Student: The target is the Imm45 family immunity protein from Paracidovorax: MTEKINLANHQENLERGCILRCESNVDNQVDAVDLMIIELNINKEREYALLIITGYKAGLIYTILPKESFPSTEEGHVIDIEWLRSNWNKWGYLGFAEKDVYVIKNA

The starting antibody Fv is: VH: QVQLVQSGAEVKKPGASVKVSCKASGYISSRYYINWVRQAPRQGLEWMGMINPQNGSARYAQKFKDRVTMTRDTSTSTVYMELSSLRSEDTAVYYCARTYPDFFFFAGWYWGQGTLVTVSS VL: DIVMTQTPLSLSVTPGQPASISCRSSESLELEGRPTNLYWYLHKPGQPPQLLIYLVSNRESGVPDRFSGSGSGTDFTLKISRVEAEDVGVYYCMQSLQFPLTFGGGTKVEIK

Folding the sequences together gives this model.
Amino acid sequence: MTEKINLANHQENLERGCILRCESNVDNQVDAVDLMIIELNINKEREYALLIITGYKAGLIYTILPKESFPSTEEGHVIDIEWLRSNWNKWGYLGFAEKDVYVIKNA
Amino acid sequence: QVQLVQSGAEVKKPGASVKVSCKASGYISSRYYINWVRQAPRQGLEWMGMINPQNGSARYAQKFKDRVTMTRDTSTSTVYMELSSLRSEDTAVYYCARTYPDFFFFAGWYWGQGTLVTVSS
Amino acid sequence: DIVMTQTPLSLSVTPGQPASISCRSSESLELEGRPTNLYWYLHKPGQPPQLLIYLVSNRESGVPDRFSGSGSGTDFTLKISRVEAEDVGVYYCMQSLQFPLTFGGGTKVEIK
Repeated sequence: MTEKINLANHQENLERGCILRCESNVDNQVDAVDLMIIELNINKEREYALLIITGYKAGLIYTILPKESFPSTEEGHVIDIEWLRSNWNKWGYLGFAEKDVYVIKNA
Repeated sequence: QVQLVQSGAEVKKPGASVKVSCKASGYISSRYYINWVRQAPRQGLEWMGMINPQNGSARYAQKFKDRVTMTRDTSTSTVYMELSSLRSEDTAVYYCARTYPDFFFFAGWYWGQGTLVTVSS
Repeated sequence: DIVMTQTPLSLSVTPGQPASISCRSSESLELEGRPTNLYWYLHKPGQPPQLLIYLVSNRESGVPDRFSGSGSGTDFTLKISRVEAEDVGVYYCMQSLQFPLTFGGGTKVEIK
């Protein structure tokens, strides 16, 4: 069974390559949207983004996360989980509350 | 054509609760949300919250968080907004509105006819 | 919460003349790589609200081209090039950048 922990209860910072699964229905065939945390260097500095990896929008960057999303002294490419939860109402995938989102580690 | 039909007008006393229904016609296979928006006399529009009827997940404006509950009945394609501990300031027309997420924004705003709730002693 | 402030609070317009309504948000509605989630509604007495403009400047289907929206950052404008009797009502801006969704206080438009 793939580890699947609700974002609202996830305690560890999220590594580059982690998947956020946004589910719209419980226990059925659901229109789920998966987002991968990816690393960018567009501005000559490390940045992270949420990449859509499912459906006809797969391959599009949904949003580029602000620098506050990761620790300034971080050596392990991670997103600050407390920041992400606190800011999901603005930066999260449209319409999904954090309780409908699950963290899936790299398979 | 999408049509949302709301329950009829209600008169309530302070301290009571009111439960307004919003029934959708037509089948929808994609994700959608039912928003609740109210307008008090001589006041502007105020968003109260929204519900995903497909999974029952709701989120509320902070102002209403402790007094509002949004639920759904999938068998009748109906959502409900219940507001408790009513005050005279809650006298308003309550609207439900169906929207669709379109990547970054909510499209397809389809409104019910409104339900007048009057709170008086 | 993002506070949306509209001016003026009311507007009395001679038929056929232009009208302009301003909406200011308490913080920028722009994020890199994303459209700006600013909407305009008209609320006529006895009717549910009617969407006029979405994403700053896009007219909803069936909305006359005398309505136009513009703006960026924190400052947005709805213009009516020639006000008609049917345009009477209260206009609201609204943002969906972040929850909760918030409306402006409204601008009442009347015919002189």

Tutor: Every effect here rests on how a prediction rates the interface, so structures and outcomes alike are computed, not measured.

Student: Numbering each chain sequentially, what does heavy-chain Phe103Gly do? That CDR-H3 ring lies against target Ile52, Lys57, Leu60 and Tyr62.

Tutor: It brings a large predicted gain and becomes the reference, the design that new mutants build on and are compared with. The glycine backbone hydrogen-bonds to target Tyr62, heavy-chain Phe104 takes over target Ile52 and Lys57, and heavy-chain Arg31 forms a salt bridge with target Asp31. Removing the ring probably lets the loop settle closer.

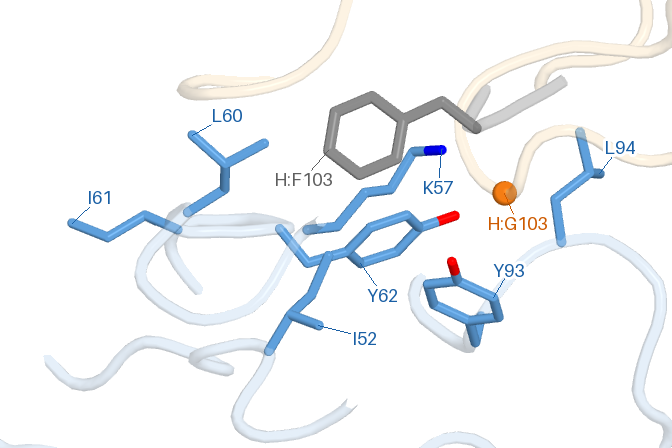
Heavy-chain Phe103Gly, with the old side chain gray, the new residue orange and target residues, including Ile52, Lys57 and Tyr62, blue. Each close-up shows one of several predicted models, with close polar atoms joined by dashes; the text goes by what most predictions agree on, which may be fewer bonds.

Student: What about heavy-chain Pro101Asn in CDR-H3 with light-chain Ser96Ala in CDR-L3? Both old residues graze target Leu94.

Tutor: Computed binding goes up, and both replacements join the reference. Asn101 rests against target Leu94 and hydrogen-bonds to its backbone, while Ala96 still only grazes it. The new bond is a plausible cause, though neither replacement is tested alone.

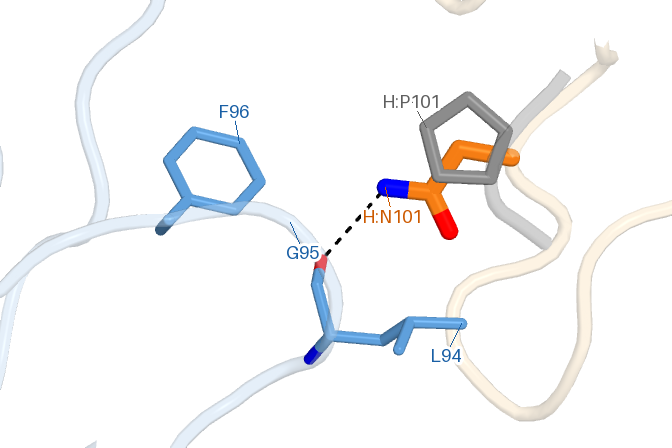
Heavy-chain Pro101Asn beside target Leu94, Gly95 and Phe96.

Student: Heavy-chain Gly103 bonds to target Tyr62 through its backbone. How does Gly103Tyr fare?

Tutor: The predicted loss is large, so glycine stays. Tyrosine reaches target Val33, Ile52, Lys57 and Tyr93, but the backbone bond disappears. A bulky ring seems to keep the loop from seating well, despite everything it touches.

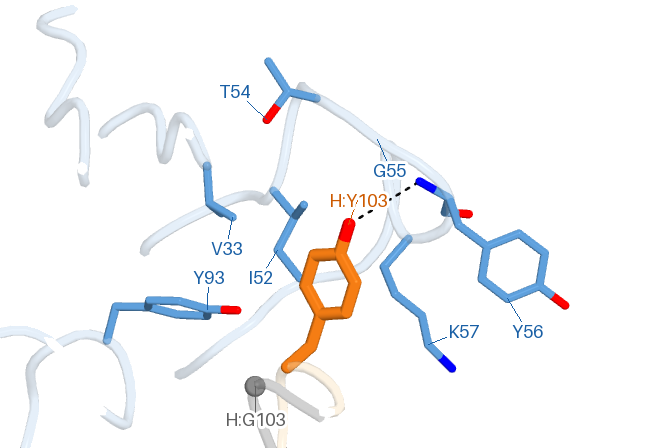
Heavy-chain Gly103Tyr among target Val33, Ile52, Lys57 and Tyr93.

Student: And heavy-chain Tyr33Asn with Asn55Tyr? In CDR-H1, Tyr33 covers target Gly95 and hydrogen-bonds to its backbone; in CDR-H2, Asn55 touches target Ser24.

Tutor: Computed binding goes down sharply, and neither is kept. Asn33 has no stable contact, whereas Tyr55 still meets target Ser24. Asparagine is probably too short to reach target Gly95, although the added bulk at 55 may also cost something.

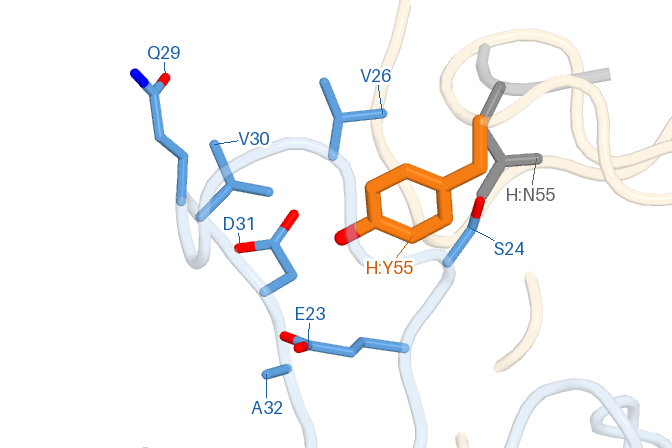
Heavy-chain Asn55Tyr near target Glu23, Ser24 and Val26.

Student: Suppose heavy-chain Asp102Leu comes with light-chain Gly33Glu. The aspartate forms a salt bridge with target Lys57, and the CDR-L1 glycine brushes target Ile61 and Tyr62.

Tutor: That is a predicted loss, so the reference stands. Leu102 holds target Lys57 only by a backbone hydrogen bond, and Glu33 leans on target Ile61 and Ile64. Losing the charge pair may be responsible, especially as the lysine now lies near positive heavy-chain Arg31.

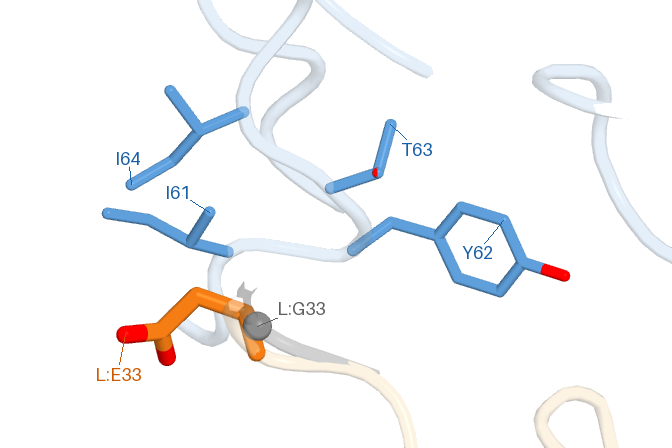
Light-chain Gly33Glu alongside target Ile61 through Ile64.

Student: What happens with heavy-chain Gly103Asn, at the backbone link to target Tyr62?

Tutor: Computed binding goes down, and the mutant is set aside. The link survives, and asparagine adds hydrogen bonds to target Tyr93 and the Leu94 backbone. These apparently fail to repay the cost of fitting a side chain here, perhaps through crowding or backbone strain.

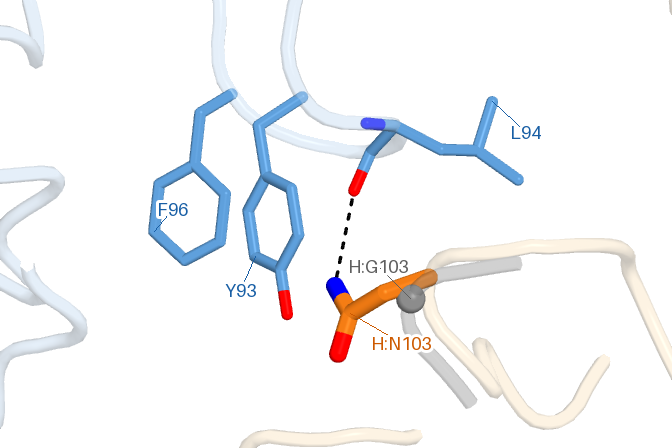
Heavy-chain Gly103Asn with target Tyr93, Leu94 and Phe96.

Student: Heavy-chain Ser57, in CDR-H2, hydrogen-bonds to target Lys99 and Asp100. What does Ser57Asp give?

Tutor: Computed binding is about level, and serine remains. Aspartate makes a salt bridge with target Lys99 but also sits near the negative Asp100, so attraction and repulsion may cancel.

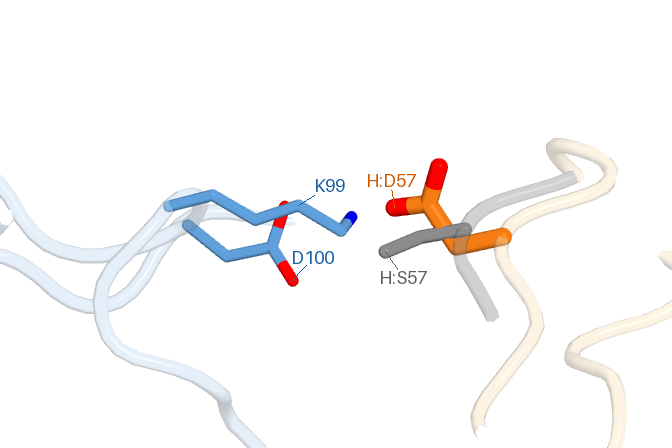
Heavy-chain Ser57Asp beside target Lys99 and Asp100.

Student: How about heavy-chain Phe106Val with light-chain Arg34Val? The CDR-H3 phenylalanine rests on target Leu94. The CDR-L1 arginine lies along target Tyr62 and Thr63 and hydrogen-bonds to the Lys90 backbone.

Tutor: A large predicted loss rules the pair out. The antibody cannot be placed reliably on the target, so there are no new contacts to interpret. Valine is presumably too short for either role, but the two effects cannot be separated.

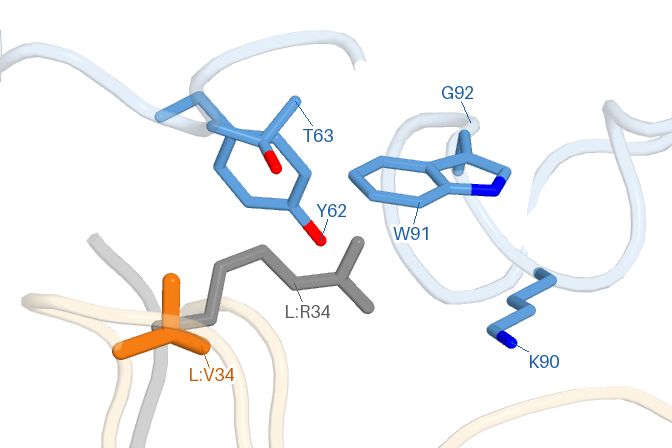
Light-chain Arg34Val, overlaid on the reference pose, with target Tyr62, Thr63 and Lys90.

Student: What of heavy-chain Asn55His with Gly103Val, where the old residues meet target Ser24 and Tyr62, respectively?

Tutor: Computed binding falls steeply, leaving the reference in place. His55 touches target Ser24 and Phe96. Val103 presses against target Lys57, Tyr62 and Tyr93 without the backbone bond. Crowding at 103 would fit the earlier mutants, though histidine may contribute.

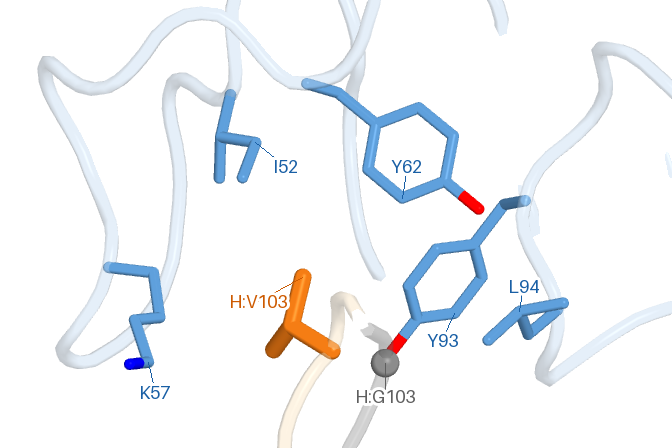
Heavy-chain Gly103Val among target Lys57, Tyr62 and Tyr93.

Student: The backbone of heavy-chain Ala58, in CDR-H2, hydrogen-bonds to target Lys99. What follows from Ala58Met?

Tutor: A predicted loss follows, so alanine stays. Methionine hardly contacts target Lys99, and heavy-chain Ser57 also loses its bond to that lysine. The longer side chain may shift this stretch of backbone.

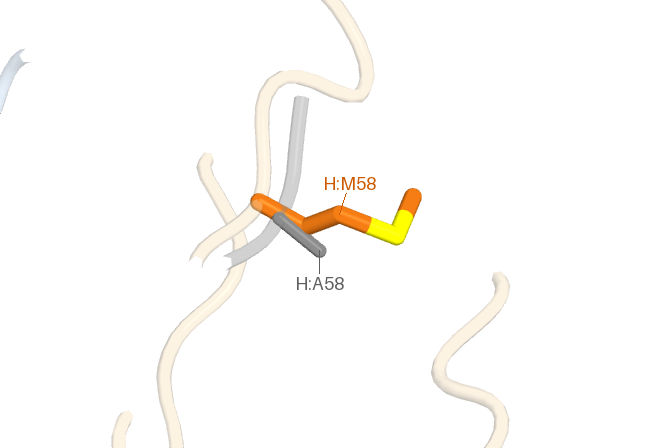
Heavy-chain Ala58Met, with no target residue near enough to draw.

Student: And heavy-chain Asp102Asn with Phe105Tyr? The aspartate pairs with target Lys57, while the phenylalanine skims target Leu94.

Tutor: Computed binding goes down, and both are dropped. Tyr105 remains marginal, and Asn102 offers the lysine a backbone hydrogen bond instead of a salt bridge. Both mutants that neutralize 102 lose ground, suggesting the charge matters, although each carries a second replacement.

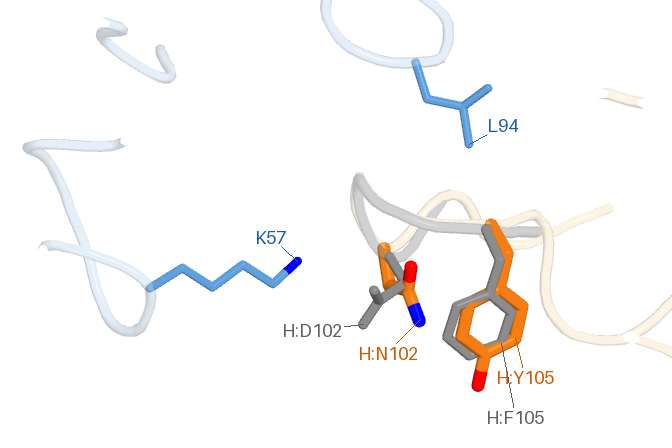
Heavy-chain Asp102Asn and Phe105Tyr with target Lys57 and Leu94.

Student: What does heavy-chain Phe106Thr do alone, given that the ring sits on target Leu94?

Tutor: It causes a large predicted loss and is discarded. Threonine finds no lasting contact, and heavy-chain Phe104 leaves target Ile52 and Lys57. Heavy-chain Phe105 moves onto target Leu94 without making up the difference. The ring at 106 probably both covers the leucine and braces the loop.

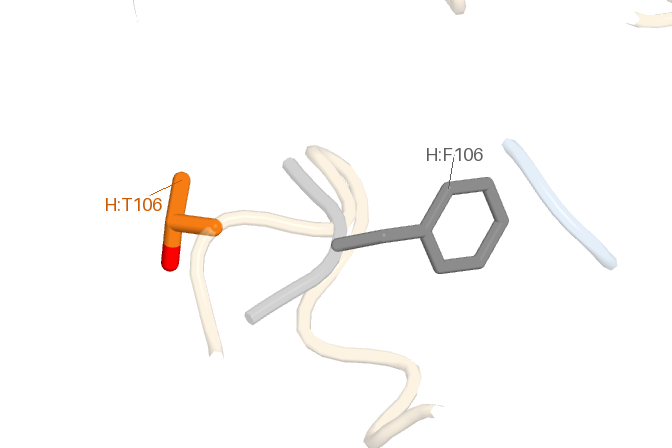
Heavy-chain Phe106Thr, with the old binder overlaid on the new pose and no target residue close enough to show.

Student: Consider heavy-chain Tyr33Arg with light-chain Gly33Arg. The tyrosine covers and bonds to target Gly95; the glycine just reaches target Ile61 and Tyr62.

Tutor: Computed binding hardly moves, and the reference is unchanged. Heavy-chain Arg33 keeps the bond to the target Gly95 backbone, while light-chain Arg33 lies against target Ile61 and Ile64. A long hydrogen-bond donor may be enough in place of tyrosine, or the replacements may offset each other.

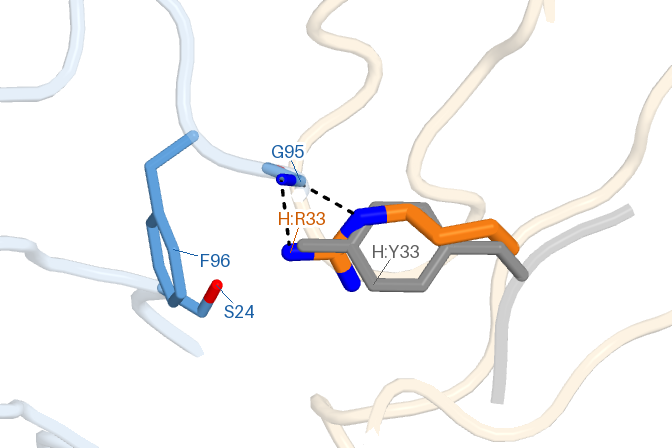
Heavy-chain Tyr33Arg near target Ser24, Gly95 and Phe96.

Student: What about heavy-chain Gln54Ser with light-chain Leu97Thr? The CDR-H2 glutamine contacts target Val26, and the CDR-L3 leucine contacts target Lys90.

Tutor: This is a predicted gain, and the mutant becomes the reference. Ser54 only brushes target Val26, and Thr97 stays against target Lys90. Light-chain Arg34 gains hydrogen bonds to target Tyr62 and the Gly92 backbone. Smaller side chains may allow a closer fit, but their own contacts do not explain the result or show which matters.

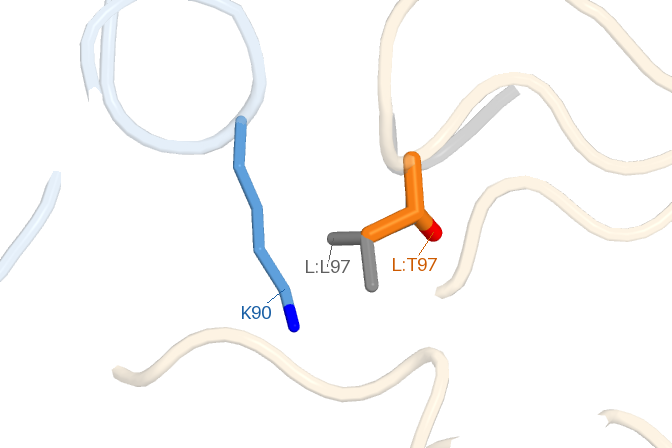
Light-chain Leu97Thr beside target Lys90.

Student: How do heavy-chain Gly103Ser and light-chain Gly33Ser fare together? The first glycine bonds to target Tyr62, and the second skims target Ile61 through Thr63.

Tutor: Computed binding goes down, so both glycines stay. Ser103 keeps the backbone bond and adds a hydrogen bond to target Tyr93. Ser33 meets target Thr63 and Ile64, while light-chain Glu32 and Arg34 lose their bonds to target Ile64 and Gly92, respectively. Either serine could be disturbing its loop.

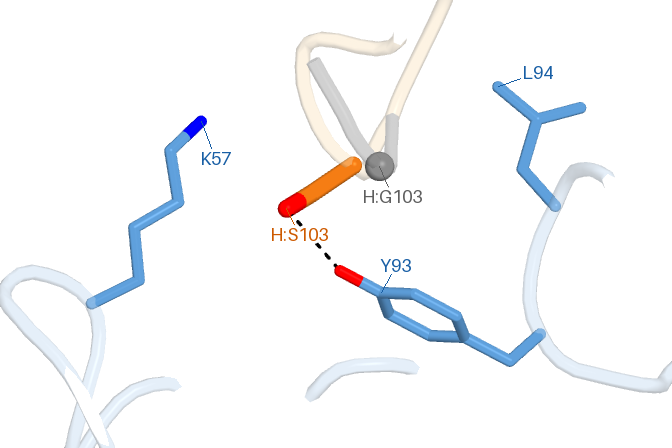
Heavy-chain Gly103Ser with target Lys57, Tyr93 and Leu94.

Student: And light-chain Ser28Arg with Phe99Tyr? The CDR-L1 serine grazes target Lys90; the CDR-L3 phenylalanine rests on target Asn89, their backbones hydrogen-bonded.

Tutor: There is no clear predicted change, and neither is adopted. Arg28 stays peripheral. Tyr99 keeps target Asn89, touches Leu94 and bonds to the Gly95 backbone. However, heavy-chain Arg59 loses its bond to target Asn89, and light-chain Arg34 its bond to target Gly92, so the trade may be even.

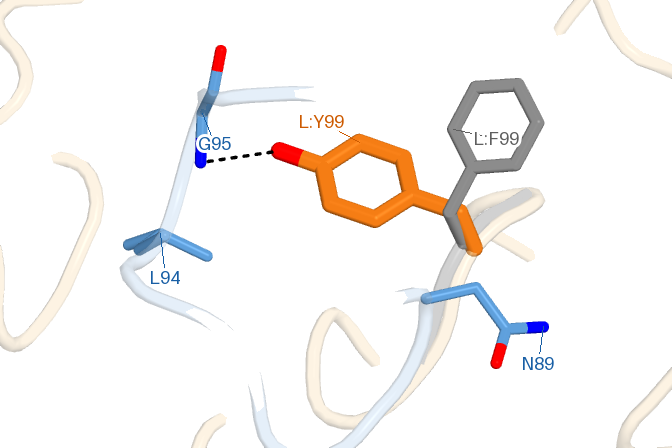
Light-chain Phe99Tyr beside target Asn89, Leu94 and Gly95.

Student: Which design comes out best overall?

Tutor: The one carrying heavy-chain Gln54Ser, Pro101Asn and Phe103Gly with light-chain Ser96Ala and Leu97Thr, a large predicted gain over the start: VH: QVQLVQSGAEVKKPGASVKVSCKASGYISSRYYINWVRQAPRQGLEWMGMINPSNGSARYAQKFKDRVTMTRDTSTSTVYMELSSLRSEDTAVYYCARTYNDGFFFAGWYWGQGTLVTVSS VL: DIVMTQTPLSLSVTPGQPASISCRSSESLELEGRPTNLYWYLHKPGQPPQLLIYLVSNRESGVPDRFSGSGSGTDFTLKISRVEAEDVGVYYCMQATQFPLTFGGGTKVEIK

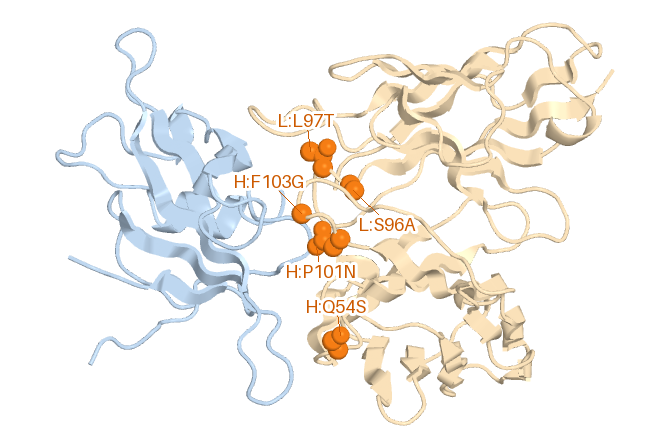
The whole final complex, with the target pale blue, the binder pale orange and side chains that differ from the start as orange spheres.

Student: So what does this target want from a binder?

Tutor: The predictions favor a closely seated CDR-H3. That means glycine at heavy-chain 103 against target Tyr62, with heavy-chain Phe104 on target Ile52 and Lys57 and heavy-chain Phe106 on target Leu94. Less certainly, the paired replacements support a negative charge at heavy-chain 102 for target Lys57, asparagine at 101 for the target Leu94 backbone, a long donor at 33 for target Gly95, and smaller residues at heavy-chain 54 and light-chain 97.

Around that loop, they favor keeping heavy-chain Ser57 and Ala58 beside target Lys99, and light-chain Arg34 reaching the target backbone from Lys90 to Gly92. They argue against a side chain at heavy-chain 103, especially a bulky one, against shrinking 106 and against enlarging 58. Added contacts alone do not reliably bring a predicted gain, particularly when existing hydrogen bonds are lost in exchange.